# Stepwise changes to a minibinder against an AHH domain-containing protein

The target is an AHH domain-containing protein from Sphingomonadaceae, or possibly one domain of it.

Target sequence: MMRFSMINRKNDVGYVPGFQRHHLIPLQAASIAEIRKPLDAMGRGGFDFDNFVTNGVLLPSDEHLALKTGHPLHRGPHPRYNELVIERLLLIIRLSKQINEEVQRKVFFRLRIGLLQSTLRKALIGSPLPVFRLNKRDPGLSSSDFAELDSCVDALYTATHWPPVKSQDLT

Starting binder sequence: MSIEEVDERLKELEKKTKDNPALKPLVEALRPLYEYVKREYDMLESGQMSSYGFYQDVMAKLVNIRDSIDEIEEVLEEEEEEQ

All structures and outcomes described here are predicted rather than measured.

## 1. L26Q and I72T

The starting binder serves as the first template. Its L26, in helix 2, rests against target V103, Q104 and V107, while its I72, in helix 3, has no stable target contact. With L26Q and I72T, predicted affinity decreases sharply. No reliable binding mode emerges, possibly because both changes replace hydrophobic side chains with polar ones, and the template is kept.

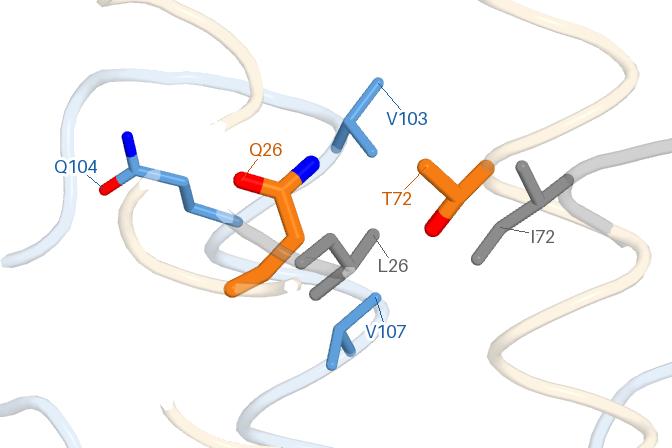
L26Q and I72T, with old side chains in gray, new ones in orange, and target V103, Q104 and V107 in blue. Throughout, dashed lines are the polar contacts of just the one model drawn; a bond that most other predictions lack is treated as absent in the text.

## 2. L26Q and D57E

L26Q is now paired with D57E in helix 3, where D57 hydrogen-bonds to target S118 and forms salt bridges with R121 and K122. The modelled interface deteriorates severely, and the pair is dropped. The binder's placement is uncertain. The shared L26Q is a plausible cause, although the extra length of glutamate may also matter.

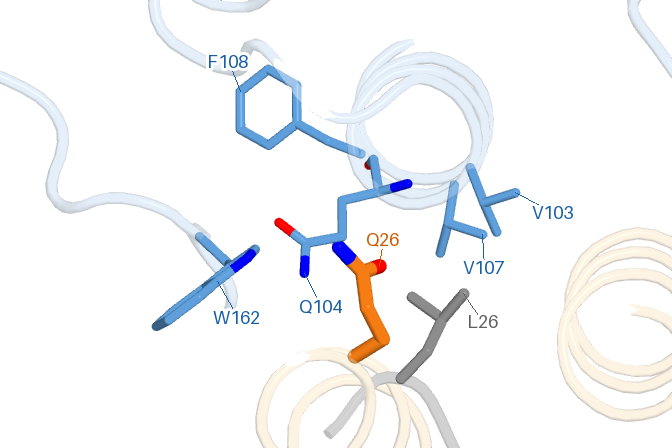
L26Q beside target V103, Q104, V107, F108 and W162.

## 3. D57W and S68W

Tryptophans replace two helix 3 residues: D57, the partner of target S118, R121 and K122, and S68, which lies against target V107. A large decrease in predicted affinity leaves the template unchanged. No dependable complex is obtained, which could reflect the lost charge, crowding by the indole rings, or both.

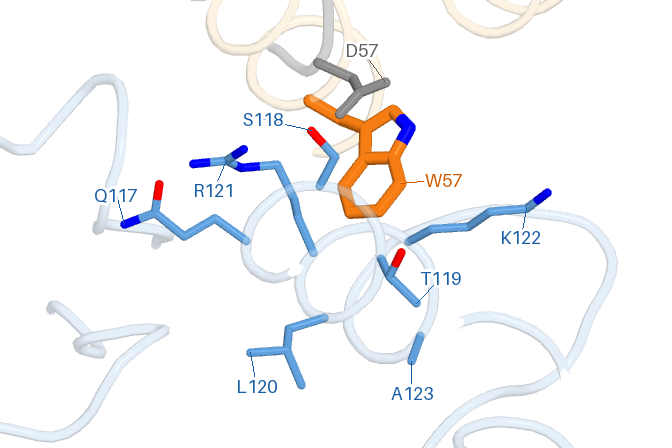
D57W among target residues Q117 to A123.

## 4. D57Q and A60G

D57Q neutralizes the carboxylate facing target R121 and K122, and A60G removes the helix 3 methyl group that meets target V53 and T54. The modelled interface deteriorates greatly, so neither is retained. Docking is poorly defined. Glutamine cannot form salt bridges and glycine tends to loosen helices, so either could be responsible.

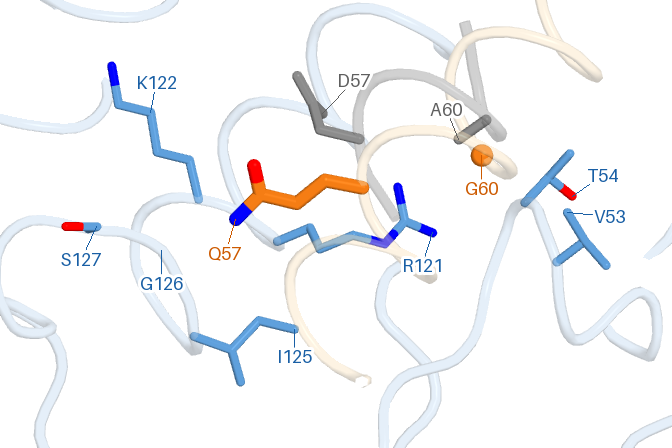
D57Q and A60G with target V53, T54, R121 and K122.

## 5. Q56V and V75M

In helix 3, Q56 grazes target F52, G56, V57 and R121, and V75 sits against target V103. When they become valine and methionine, predicted affinity decreases steeply. The new side chains cannot be located reliably, so contacts offer no explanation. The template stands.

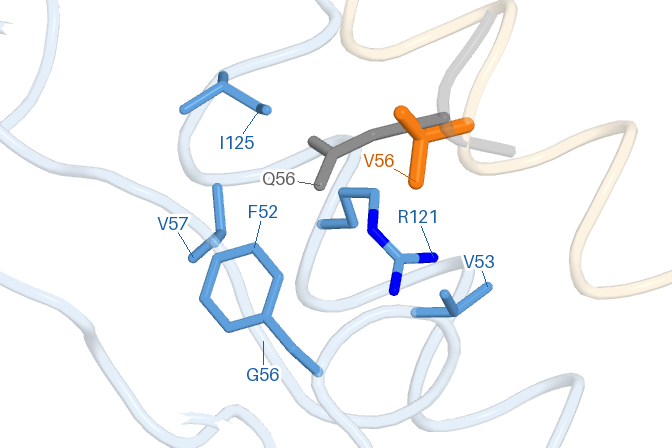
Q56V near target F52, V53, G56, V57 and R121.

## 6. L23E and R39M

Both changes fall in helix 2, where L23 contacts target V103 and R39 has no regular target partner. Predicted affinity is essentially unchanged, and the pair is not adopted. E23 gives up the V103 contact and sits near the like charge of target E101, while M39 stays unengaged. The leucine contact thus appears dispensable in this setting.

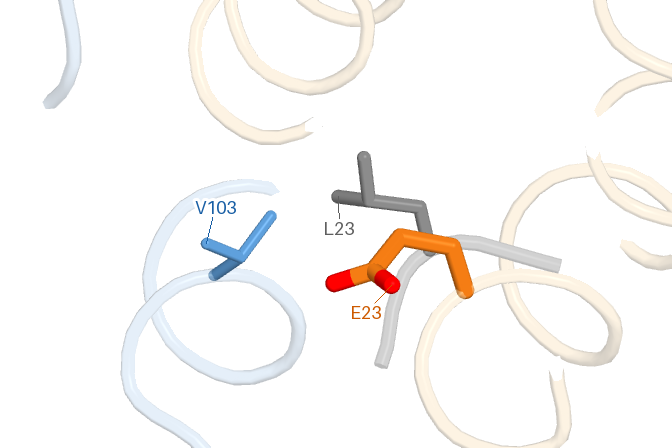
L23E next to target V103.

## 7. L23A and E28L

L23A shortens the side chain facing target V103, and E28L alters a helix 2 position with no lasting target contact. The modelled interface deteriorates, and the template is retained. The bound arrangement becomes uncertain. Since leucine was lost without penalty in step 6, the cause may be E28L or the small size of alanine.

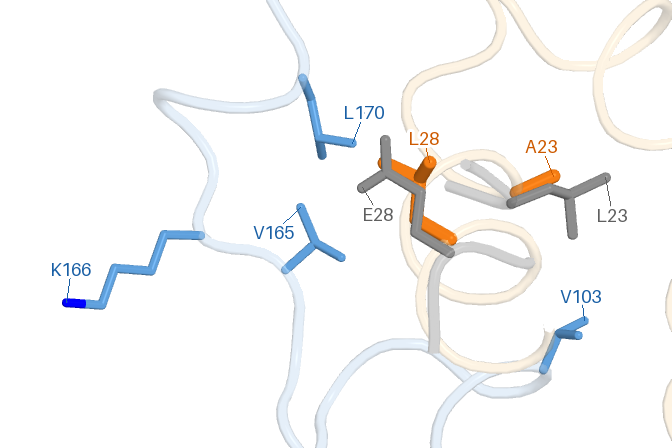
L23A and E28L with target V103, V165, K166 and L170.

## 8. E28L and V63G

E28L recurs alongside V63G, which removes a helix 3 side chain resting on target T54. Predicted affinity decreases markedly, and both are discarded. No well-defined complex results. A mid-helix glycine may cost packing and rigidity, but E28L also remains a suspect.

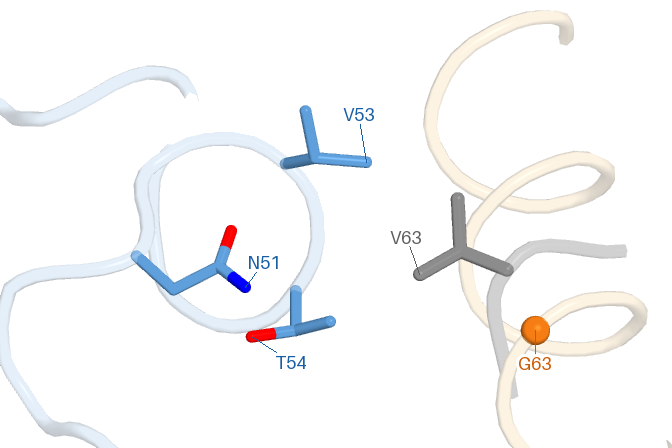
V63G opposite target N51, V53 and T54.

## 9. D57E and A60L

D57E lengthens the acid that engages target S118, R121 and K122, and A60L enlarges the residue facing target V53 and T54. This step brings a severe deterioration of the modelled interface and is not kept. The binder has no settled position. Leucine may be too bulky here, or glutamate may misplace the charge.

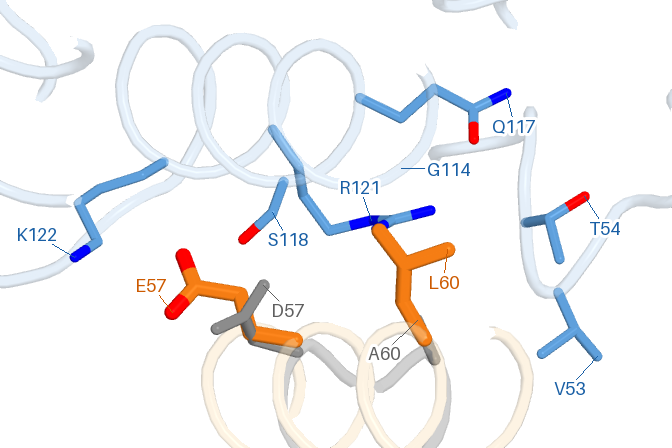
D57E and A60L with target V53, T54, S118, R121 and K122.

## 10. A29I and S51M

A29, in helix 2, lacks a consistent target contact, and binder loop residue S51 only brushes target S127. With isoleucine and methionine in their places, predicted affinity holds level. M51 reaches target G126, I29 finds no partner, and binder Q56 and E71 gain packing against target V53 and K106, respectively. These additions seem to bring little net benefit, and the template stays.

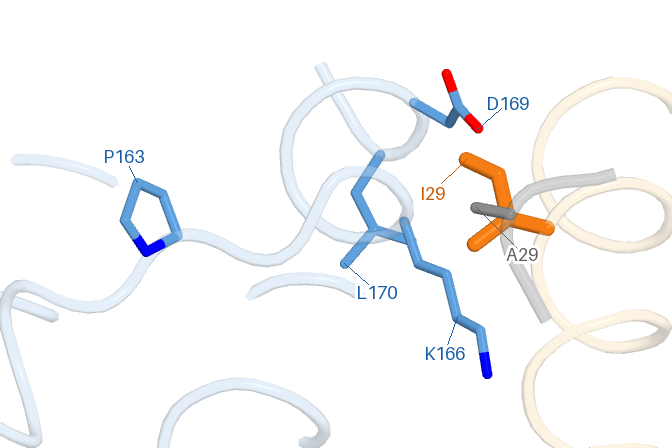
A29I with target P163, K166, D169 and L170.

## 11. E28V and Y52P

E28V in helix 2 and Y52P at the start of helix 3 replace residues without persistent target contacts. The modelled interface is about as good as before, and neither change is carried forward. The new residues also stay unengaged, although binder D70 gains a salt bridge with target R44. Proline is probably tolerated because a helix's first turn does not need its backbone NH.

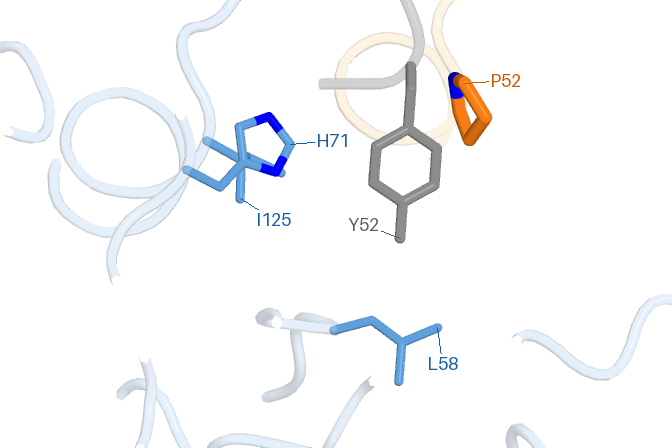
Y52P with target L58, H71 and I125.

## 12. A60S and D67E

In helix 3, A60 lies against target V53 and T54, and D67 against target R110. With A60S and D67E, predicted affinity increases, and this design becomes the template. S60 preserves both contacts, while E67 keeps its packing and adds a salt bridge to R110. The longer reach of glutamate is a likely explanation, though the two changes are not tested separately.

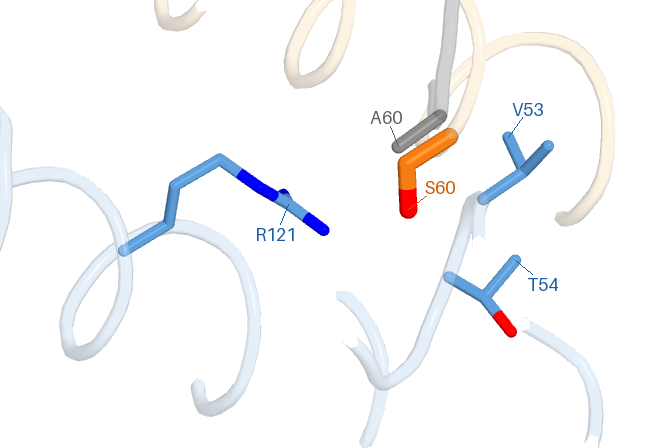
A60S beside target V53, T54 and R121.

## 13. Q56M and E67P

In the new template, Q56 hydrogen-bonds to the backbone of target F52, V53 and G56 and leans on R121, while E67 pairs with target R110. After Q56M and E67P, the modelled interface deteriorates drastically, and both are dropped. The binding geometry is unresolved. Methionine cannot reproduce the amide's hydrogen bonds, and proline removes a charge and probably distorts helix 3.

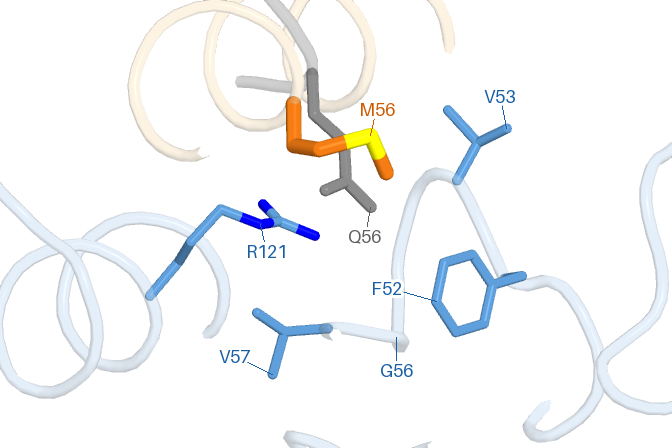
Q56M with target F52, V53, G56, V57 and R121.

## 14. L23V and S68H

L23V and S68H alter the binder residues touching target V103 and V107, respectively. Predicted affinity decreases greatly, leaving the template as it is. No trustworthy placement is found. As with tryptophan in step 3, a ring at position 68 may crowd V107, though valine could also contribute.

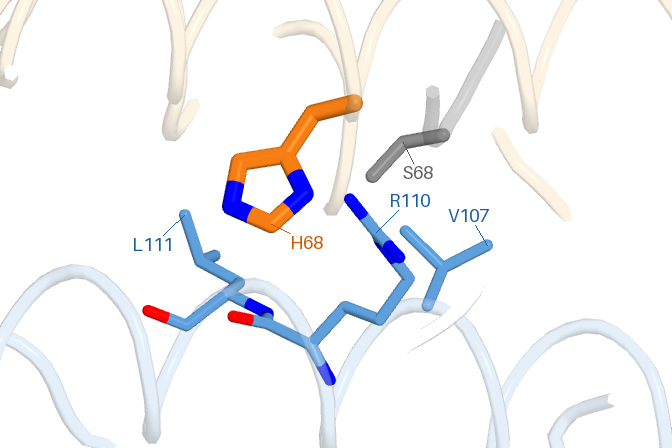
S68H facing target V107, R110 and L111.

## 15. L26A and Y36H

In helix 2, L26A trims the side chain lying on target V103, Q104 and V107, and Y36H replaces a residue with no stable target contact. The modelled interface improves greatly, and both changes enter the template.

A26 still meets Q104 and V107, and H36 remains unengaged. Binder P25 now packs against target Q104, and binder I72 against V107, which binder E71 no longer contacts. A small nonpolar residue may let the helices settle more snugly on the target, although an indirect effect of Y36H cannot be excluded.

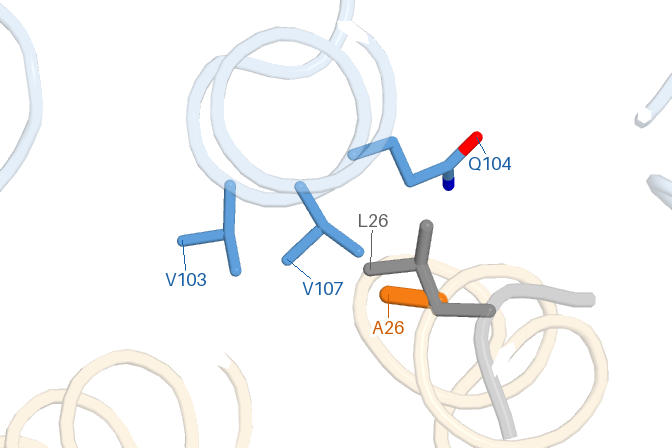
L26A against target V103, Q104 and V107.

## 16. P32N and N64Y

P32, in helix 2, has no regular target partner in this template, and N64, in helix 3, skims target T54, R110, G114 and Q117. P32N and N64Y leave predicted affinity about the same and are not adopted.

N32 stays free, while Y64 packs against target M42, T54, G114 and Q117 and hydrogen-bonds to Q117. Target R110 exchanges binder E67 for E71, and target V107 exchanges binder I72 for L30. The gains and losses may cancel.

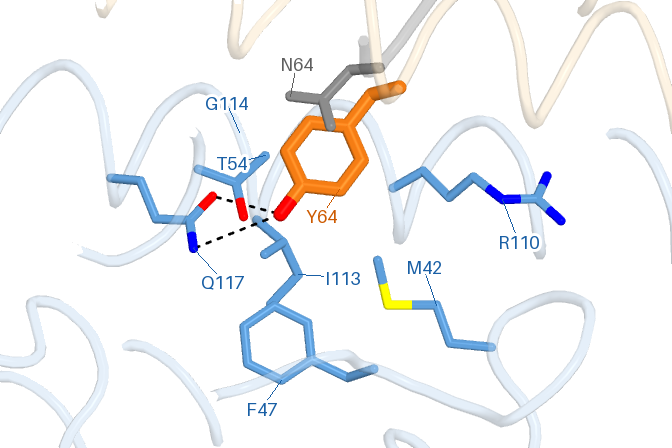
N64Y among target M42, T54, R110, G114 and Q117.

## 17. L23Y and L30M

Two helix 2 leucines change: L23, on target V103, becomes tyrosine, and L30, on target L111, becomes methionine. Predicted affinity decreases, so the template is kept. Y23 maintains the V103 contact, but M30 only grazes L111. Looser packing there is a possible cause, as is the bulk of tyrosine.

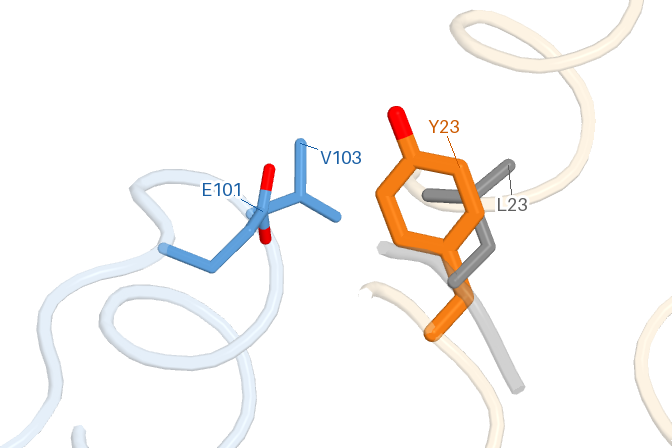
L23Y near target E101 and V103.

## 18. V63Q and S68A

V63Q and S68A change the helix 3 residues that rest on target T54 and V107, respectively. The modelled interface neither improves nor deteriorates appreciably, and the template stands. Both contacts persist, and binder E71 gains a salt bridge with target R110. The serine hydroxyl therefore seems unnecessary, and position 63 appears to accept a polar side chain.

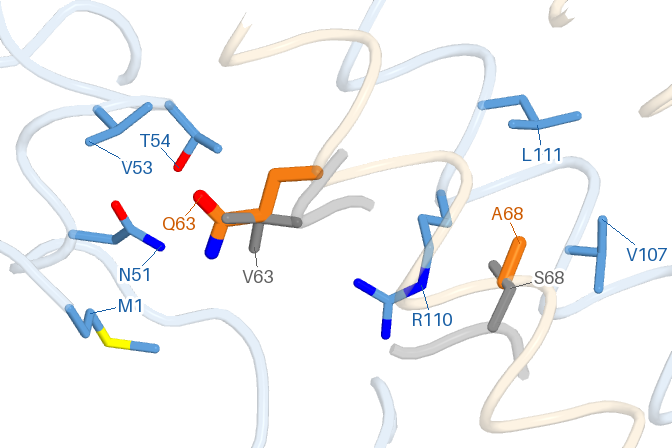
V63Q and S68A with target V53, T54, V107, R110 and L111.

## Final design and target preferences

The best design is that of step 15, carrying L26A, Y36H, A60S and D67E. Its interface is modelled with confidence, and its predicted affinity is far above that of the starting binder.

Final binder sequence: MSIEEVDERLKELEKKTKDNPALKPAVEALRPLYEHVKREYDMLESGQMSSYGFYQDVMSKLVNIRESIDEIEEVLEEEEEEQ

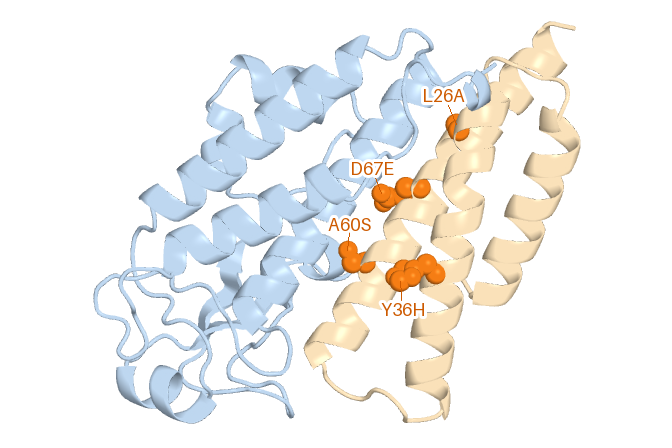
The final complex, with the target in pale blue, the binder in pale orange and the changed side chains as orange spheres.

The predictions favor close, largely nonpolar packing on the target helix bearing V103, Q104, V107 and L111. Binder L23, P25, L30, L33, I72 and V75 supply it, together with small residues: alanine at 26 and serine or alanine at 68. The backbone of binder P21 and A22 adds hydrogen bonds to target Q104.

Along helix 3, they favor acidic side chains opposite the target's basic ones, with D57 at R121, E67 at R110 and E71 at K106. The target's F52 to G56 segment is matched by a hydrogen-bonding glutamine at binder position 56, serine or alanine at 60, and valine or glutamine at 63.

Designs fare poorly in the predictions when they replace Q56 or D57, or carry glutamine at 26, leucine at 28, bulky residues at 60 or 68, or glycine or proline in the middle of helix 3. Because every change is made as part of a pair, these single-position preferences remain inferences.